# A minibinder against L-threonylcarbamoyladenylate synthase

The starting design was a 78-residue helical minibinder that lay with its first and fourth helices against L-threonylcarbamoyladenylate synthase from Candidatus Berkelbacteria, or possibly one domain of that enzyme.

Target: MLNKYIKWIKRGNILLIPFDTVWGLATDATNNIAVKKIFLIKKRPLSKPISVLMPNAKYSRGNFTYLIKYKEKPQLCPLCFSDINNFVVGERLIEKKYLIQKICVAYGRPLTATSANLSNATAIINYLDAQNFYQLIPECYKKNVMLVNSKINMSGKPSQIIDLTGDKPKKN

Starting binder: MDEEKIEDIAWLVLDAIISFEKSDKGEELEKMNRKEQKKMLKKYSEKKRRKAIKKYGKEFTDKNFDKVFDEVFKQVYR

Backbone model:
Amino acid sequence: MLNKYIKWIKRGNILLIPFDTVWGLATDATNNIAVKKIFLIKKRPLSKPISVLMPNAKYSRGNFTYLIKYKEKPQLCPLCFSDINNFVVGERLIEKKYLIQKICVAYGRPLTATSANLSNATAIINYLDAQNFYQLIPECYKKNVMLVNSKINMSGKPSQIIDLTGDKPKKN
Amino acid sequence: MDEEKIEDIAWLVLDAIISFEKSDKGEELEKMNRKEQKKMLKKYSEKKRRKAIKKYGKEFTDKNFDKVFDEVFKQVYR
């Protein structure tokens, strides 16, 4: 039931949940406190921005993250900008068949799209490894994370980045 | 090594910022300019400075903590 996930995110909390290829950490990308918690949980350098899922995103042709340049600054946490001065955001496009994209659409605001792993660790592709990651979350932040129960097995393939911010060299 | 200690100090600072923003005084930050916000948050983070001193010693912490705080503040409130 999507409603429990939406209520959880509305409270500024985090889902540990399957994406399309790996387990990820999803929260409201416009909630600055919630996004900061993700950086702390992952031990992610603040210099490495987090990509987002958009509720109005179109079909992804695979495992891609698109760098999109906006004319006006979108309303996102500063830590979700690939280049805040040029309004560049990394947007993960995920097919509507996936639960996380259904949650994003129903929630109506961008969600964070980041893998559920500590910095430099391998991707999490099954529930057992997601449980182990959950147990390592500091106790003061663990109460803000919901581990979604899912038996889905995943490819573990990292996303490829496609830069749409300017002219691209034409492939011959 | 020292990069790992500096990163840990960054996480201590980030934890302090989160704690302040969640506290009863967190809404006051919205009414402050960046200079006032930085001063308030730096004062609030002194408990984390003491924790870093206990872990890494006074010399290393005093050399690095303020620089790390300034960088974390810059990234978070950019």
């Amino acid at each position: 039931m999507l409603n429990k996930y939406i209520k959880w995110i509305k409270r500024g909390n985090i889902l540990l949940i399957p994406f399309d290829t790996v387990w990820g950490l999803a929260t409201d990308a416009t909630n600055n406190i919630a996004v900061k918690k993700i950086f702390l949980i992952k031990k992610r350098p603040l210099s490495k921005p987090i990509s987002v899922l958009m509720p109005n995103a179109k079909y992804s042709r695979g495992n891609f993250t698109y760098l999109i340049k906006y004319k006006e600054k979108p309303q996102l946490c500063p830590l979700c900008f690939s280049d805040i001065n040029n309004f560049v955001v990394g947007e993960r496009l995920i097919e509507k068949k996936y639960l996380i994209q259904k949650i994003c659409v129903a929630y109506g605001r961008p969600l964070t799209a980041t893998s559920a792993n500590l910095s430099n660790a391998t991707a999490i592709i099954n529930y057992l490894d997601a449980q182990n990651f959950y147990q390592l979350i500091p106790e003061c932040y663990k109460k803000n994370v919901m581990l979604v129960n899912s038996k889905i097995n995943m490819s573990g393939k990292p996303s490829q980045i496609i830069d749409l911010t300017g002219d691209k060299p034409k492939k011959n | 090594m020292d990069e790992e200690k500096i990163e840990d100090i960054a996480w201590l600072v980030l934890d302090a910022i989160i704690s302040f923003e969640k506290s009863d005084k967190g809404e006051e930050l919205e009414k402050m300019n960046r200079k006032e916000q930085k001063k308030m948050l730096k004062k609030y983070s002194e408990k984390k400075r003491r924790k870093a001193i206990k872990k890494y010693g006074k010399e290393f912490t005093d050399k690095n903590f303020d620089k790390v705080f300034d960088e974390v503040f810059k990234q978070v409130y950019r």

Binder helix 1 ran along a target helix bearing Ile33, Lys36, Lys37 and Leu40, with the binder's Trp11 against the following loop at Lys43, Arg44 and Pro45. Helix 4 leaned on the target's Leu46 and Lys36, and the binder's terminal Arg78 reached its Pro78 and Ile84.

Every structure and binding outcome here was computed, and none was measured. Each mutant was built from, and compared with, the best design so far, called the incumbent. Replacements were always in the binder, and the partners named for them belong to the target.

## Helix 1 near the target's Ile33 and Lys37

The first mutant changed Ile18 to Leu and Glu21 to Arg. Ile18 had packed against Lys36, Lys37 and Tyr141, while Glu21 touched Ile33 and formed a salt bridge with Lys36. Predicted binding was greatly reduced, and the model could not place the binder reliably. An arginine facing Lys36 would turn attraction into repulsion, though the two replacements could not be judged separately.

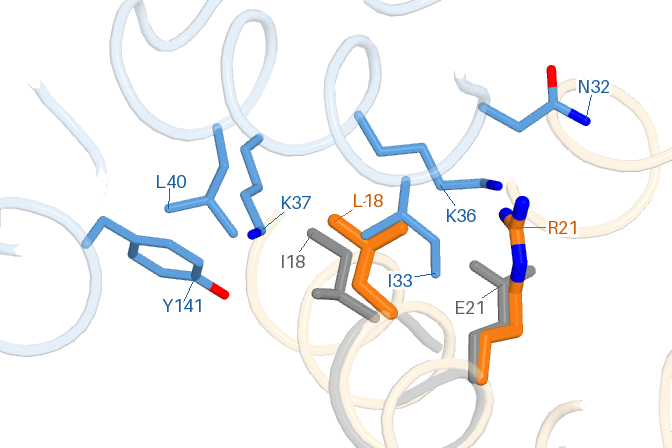
Ile18 to Leu and Glu21 to Arg, overlaid on the earlier pose near Ile33, Lys36 and Lys37, with old side chains gray, new ones orange and target residues blue. In every panel, a dashed line is a polar contact in that particular model; the text follows the consensus of the predictions, so the two can differ.

Next came Lys22 to Trp, where the lysine had rested on Ile33, close to the like charge of Lys37. This mutant was far less likely to bind, by the model, and had no dependable pose. Any relief from charge repulsion was perhaps outweighed by a large, rigid ring that fitted poorly.

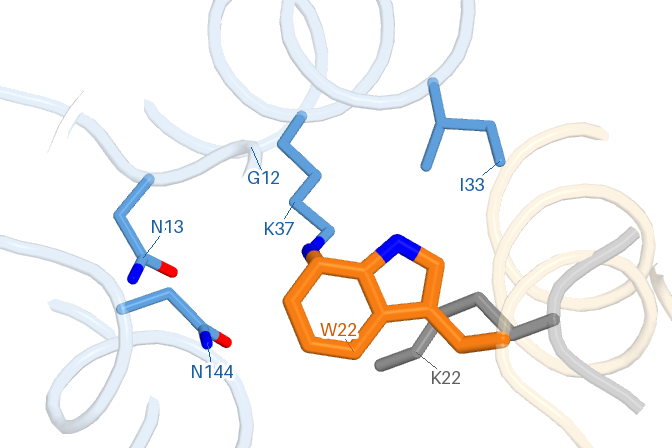
Lys22 to Trp, with the target's Ile33, Lys37 and Asn144.

Ile18 to Arg replaced the branched side chain lying against Lys36, Lys37 and Tyr141. It was expected to hurt badly. No convincing complex emerged, plausibly because a positive charge had been set against both lysines where a hydrocarbon had suited their aliphatic stems.

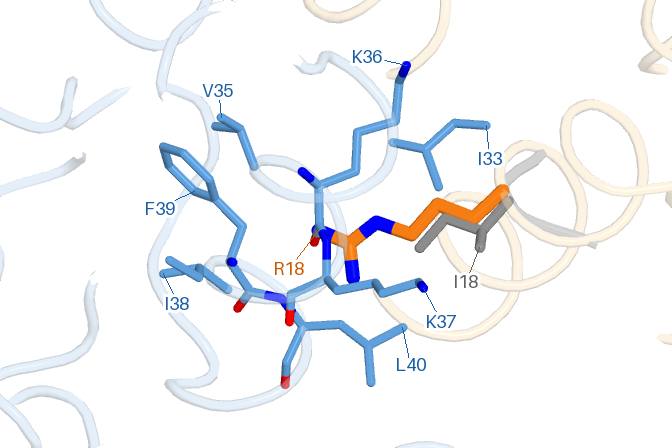
Ile18 to Arg, overlaid on the earlier pose beside the target's Lys36, Lys37 and Leu40.

## Helix 4, the tail and the middle of helix 1

Phe20 to Leu was paired with Gln75 to Lys. Phe20, in helix 1, had no consistent partner, whereas Gln75, in helix 4, packed on Leu46. Predicted binding improved, and this mutant became the incumbent. Leu20 still made no regular contact, and Lys75 stayed on Leu46. Elsewhere, Val76 gained Leu79 and Lys22 settled against Lys37, while Trp11 lost Pro45. The binder seemed to have shifted a little, but this mutant alone could not show which replacement mattered.

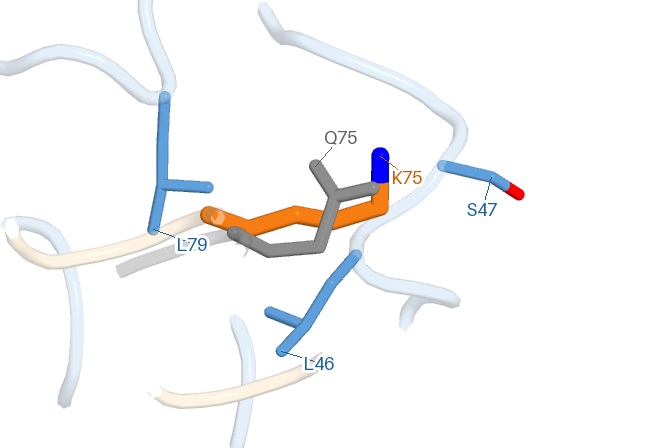
Gln75 to Lys, with the target's Leu46, Ser47 and Leu79.

Asp15 to Tyr altered a helix 1 residue that packed on Leu40 and hydrogen-bonded to Tyr141. The model rated binding much less likely and found no trustworthy pose. Losing a short carboxylate, a good acceptor for a tyrosine hydroxyl, may have contributed.

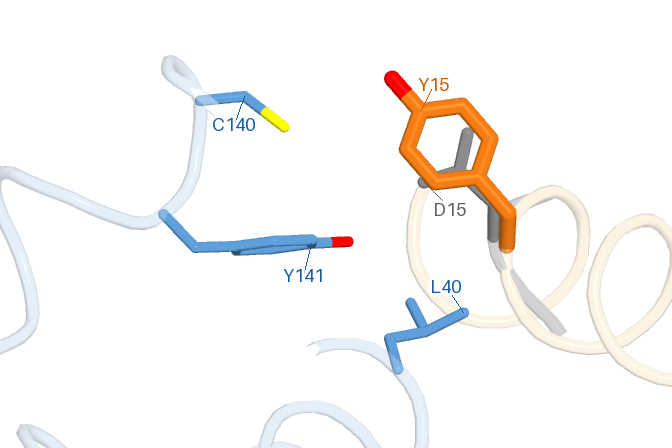
Asp15 to Tyr, with the target's Leu40, Cys140 and Tyr141.

Lys75 to Gln restored the original residue against Leu46 while retaining Leu20. Predicted binding fell. Gln75 still touched Leu46, but the packing of Val76 on Leu79 and of Lys22 on Lys37 disappeared. Lysine therefore appeared to contribute to the earlier gain, perhaps because its longer hydrocarbon stem seated helix 4 better.

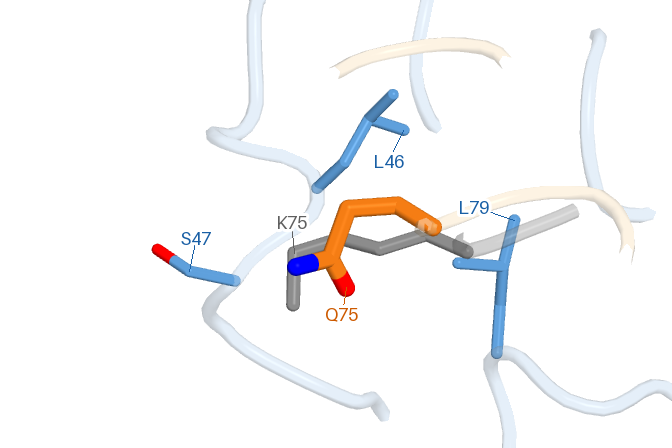
Lys75 to Gln, with the target's Leu46, Ser47 and Leu79.

Another mutant combined Asp15 to Ser with Val76 to Phe. Asp15 had engaged Leu40 and Tyr141, and Val76 lay against Lys36 and Leu79. Together they were expected to hurt severely. Ser15 only grazed Leu40 and lost the hydrogen bond, while Phe76 kept valine's partners. New contacts from Glu7 to Pro45 and Lys75 to Leu79 did not compensate. Either the missing bond or the added bulk could have been responsible.

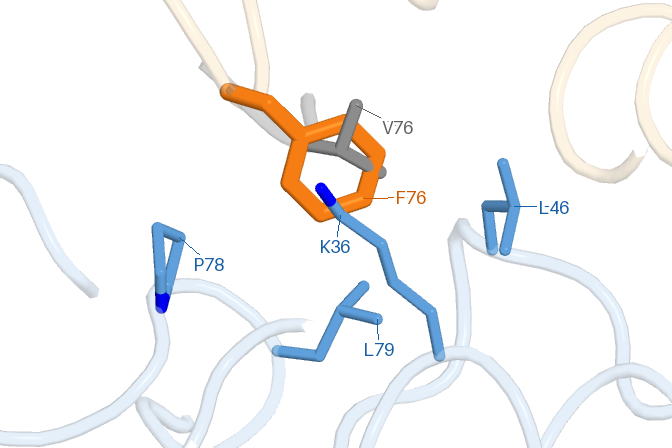
Val76 to Phe, with the target's Lys36, Leu46, Pro78 and Leu79.

Leu14, which packed on Lys36 and Leu40 from the middle of helix 1, was changed to Asp. Predicted binding dropped sharply, leaving no reliable pose. Despite the nearby lysine, this position probably needed nonpolar packing, and burying a carboxylate against Leu40 would be costly.

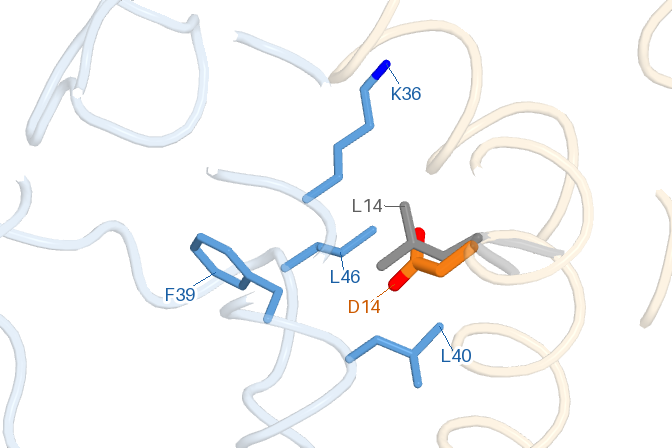
Leu14 to Asp, overlaid on the earlier pose beside the target's Lys36, Phe39 and Leu40.

At the binder's tail, Arg78 to Met replaced a residue that rested on Ile84 in the incumbent. The mutant was less likely to bind, by the model. Met78 kept that contact and added a backbone hydrogen bond to Lys73, so the contacts did not explain the decline.

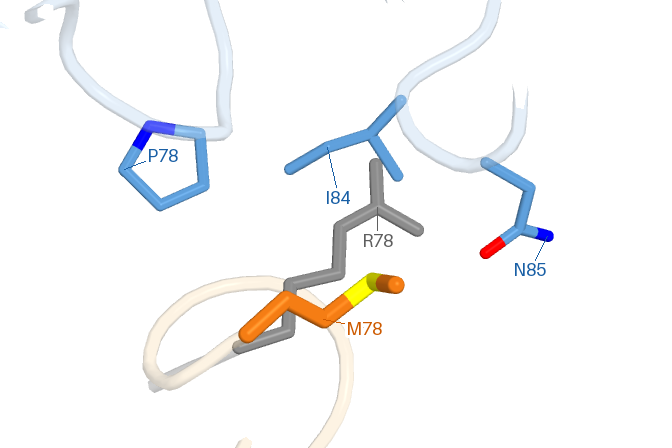
Arg78 to Met, with the target's Pro78, Ile84 and Asn85.

## The two ends of the helix 1 face

Glu21 to Val exchanged the residue that touched Ile33 and paired with Lys36. Predicted binding was much reduced, and the binder's placement became uncertain. Valine could not form the salt bridge, and its branching also makes it less comfortable in a helix.

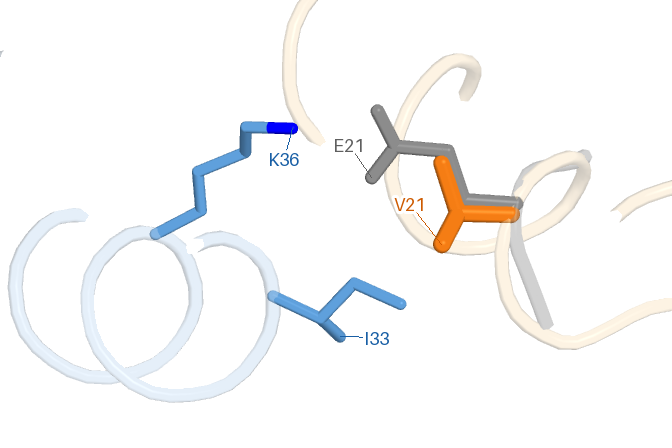
Glu21 to Val, overlaid on the earlier pose beside the target's Ile33 and Lys36.

Glu21 to Asp kept the negative charge at that same contact with Ile33 and Lys36, on a side chain one methylene shorter. This too was expected to hurt greatly, and it gave no credible pose. Charge alone seemed insufficient: glutamate's length was probably needed to reach Lys36 while lying against Ile33.

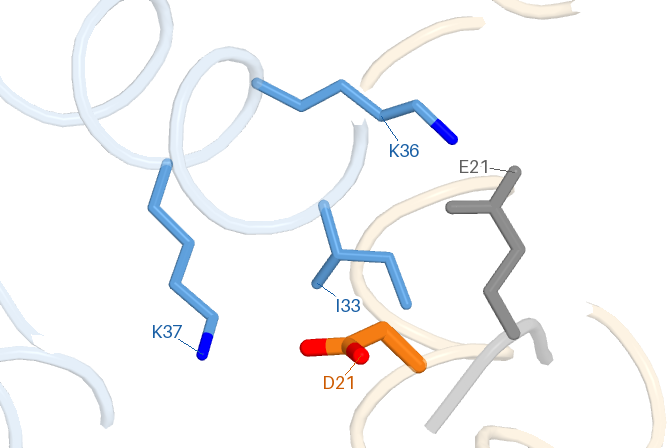
Glu21 to Asp, with the target's Ile33, Lys36 and Lys37.

Near the start of helix 1, Glu7 to Gln changed a residue that only brushed Pro45. The replacement was expected to help, and it joined Leu20 and Lys75 in the incumbent. Gln7 packed properly on Pro45, perhaps because a neutral amide sheds water more readily than a carboxylate when approaching a nonpolar ring.

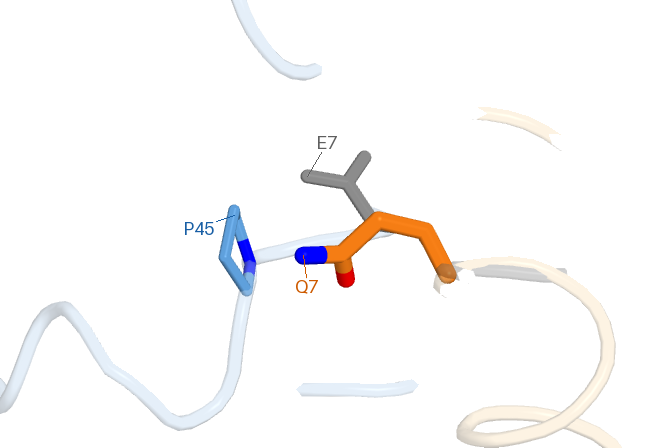
Glu7 to Gln, with the target's Pro45.

Gln7 to Met was then combined with Lys22 to Asn. Gln7 had sat on Pro45, and Lys22 on Ile33 and the like-charged Lys37. By the model, binding became less likely. Met7 retained Pro45, but the short Asn22 scarcely reached either partner. That lost packing might have been the cause, although neither replacement was tested alone.

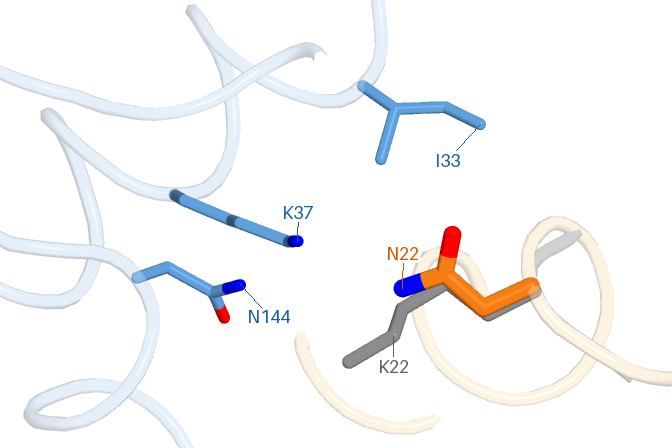
Lys22 to Asn, with the target's Ile33, Lys37 and Asn144.

## Around the target's Lys36, Lys37 and Leu40

Val76 to Phe was tried by itself, at the helix 4 contact with Lys36 and Leu79. Predicted binding suffered heavily. Phe76 kept both partners, but Ile17 came away from Lys36 and Arg78 from Ile84, suggesting that the ring propped the binder off the surface. This replacement might also have been enough to explain the earlier loss alongside Ser15.

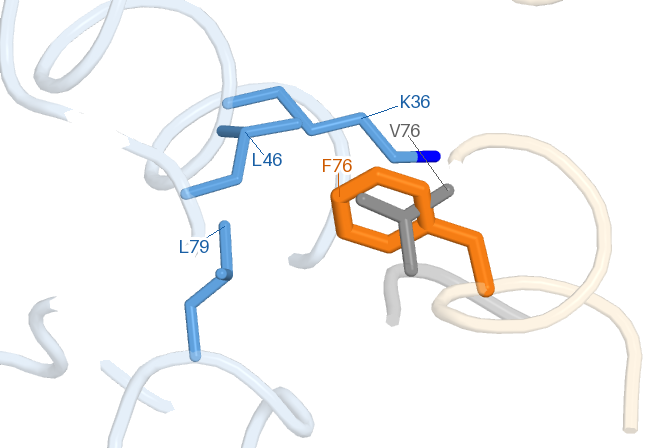
Val76 to Phe, with the target's Lys36, Leu46 and Leu79.

Leu14 to His placed an imidazole where leucine had packed on Lys36 and Leu40. The mutant was far less likely to bind, by the model, which settled on no firm pose. As with aspartate, a polar group seemed a poor substitute in this hydrophobic contact.

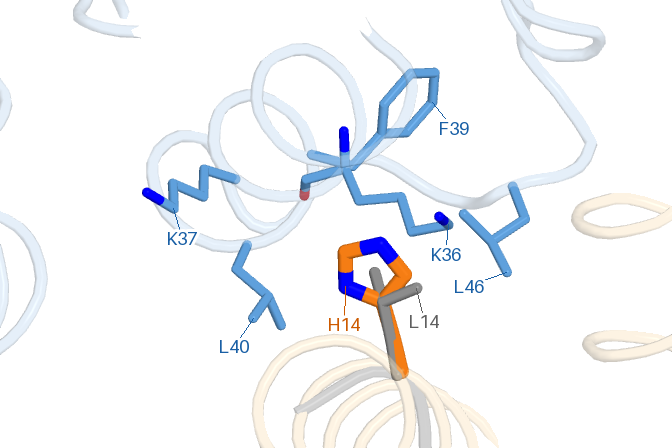
Leu14 to His, overlaid on the earlier pose beside the target's Lys36, Phe39 and Leu40.

Asp15 to Trp revisited the contact with Leu40 and the hydrogen bond to Tyr141. Predicted binding was reduced. Trp15 still packed on Leu40, but the hydrogen bond was gone and Ile17 lost Lys36. Tryptophan did less harm than the smaller tyrosine had, so size alone was an unlikely explanation; aspartate's bond to Tyr141 probably mattered.

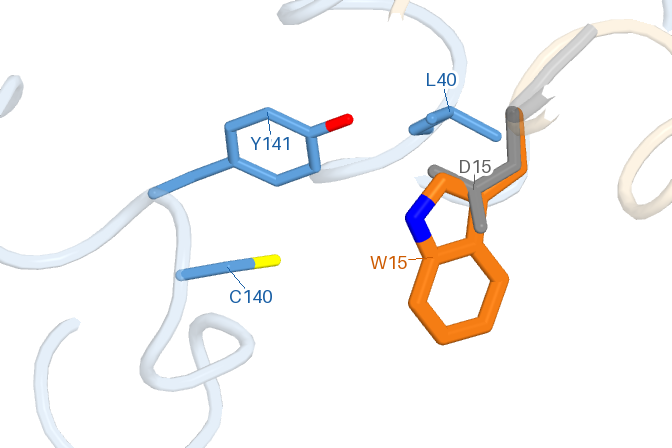
Asp15 to Trp, with the target's Leu40, Cys140 and Tyr141.

Lys22 to Glu reversed the charge of the residue lying on Ile33 and Lys37. Predicted binding improved, making this mutant the incumbent. Glu22 kept the packing on Ile33 and formed a salt bridge with Lys37. Unlike tryptophan or asparagine, it apparently offered both a slender reach and a complementary charge.

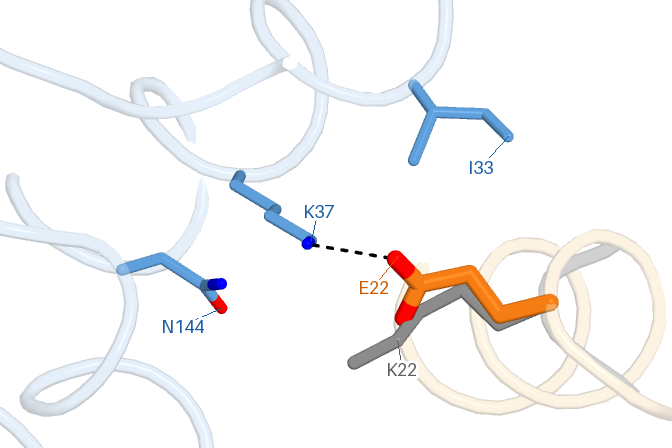
Lys22 to Glu, with the target's Ile33, Lys37 and Asn144.

## The interface as a whole

The best design carried Glu7 to Gln, Phe20 to Leu, Lys22 to Glu and Gln75 to Lys. Its predicted binding was greatly improved over the start, and its interface was modelled with confidence.

Final binder: MDEEKIQDIAWLVLDAIISLEESDKGEELEKMNRKEQKKMLKKYSEKKRRKAIKKYGKEFTDKNFDKVFDEVFKKVYR

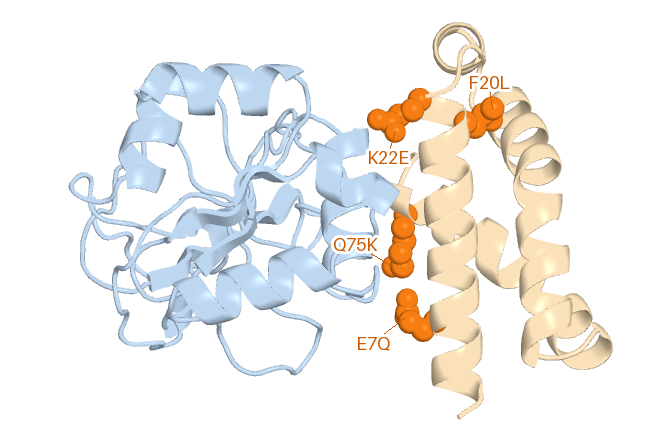
The whole final complex, with the target pale blue, the binder pale orange and side chains that differ from the start as orange spheres.

The predictions favored a nonpolar stripe on binder helix 1, with Leu14, Ile17 and Ile18 covering the target's Leu40 and lysine stems. Trp11, never varied, spread across the target from Phe39 to Leu46. Beside this stripe, they favored acids of the proper length: Asp15 for the target's Tyr141, Glu21 for its Lys36 and Glu22 for its Lys37. At the edges, they preferred a neutral Gln7 on Pro45, Lys75 on Leu46, a compact Val76 against Lys36 and Leu79, and arginine over methionine at the binder's tail. Any benefit from Leu20 remained unestablished.

The predictions argued against polar side chains at binder position 14, positive charge facing the target's lysines, shorter residues at position 21, and large aromatic rings at positions 15, 22 and 76.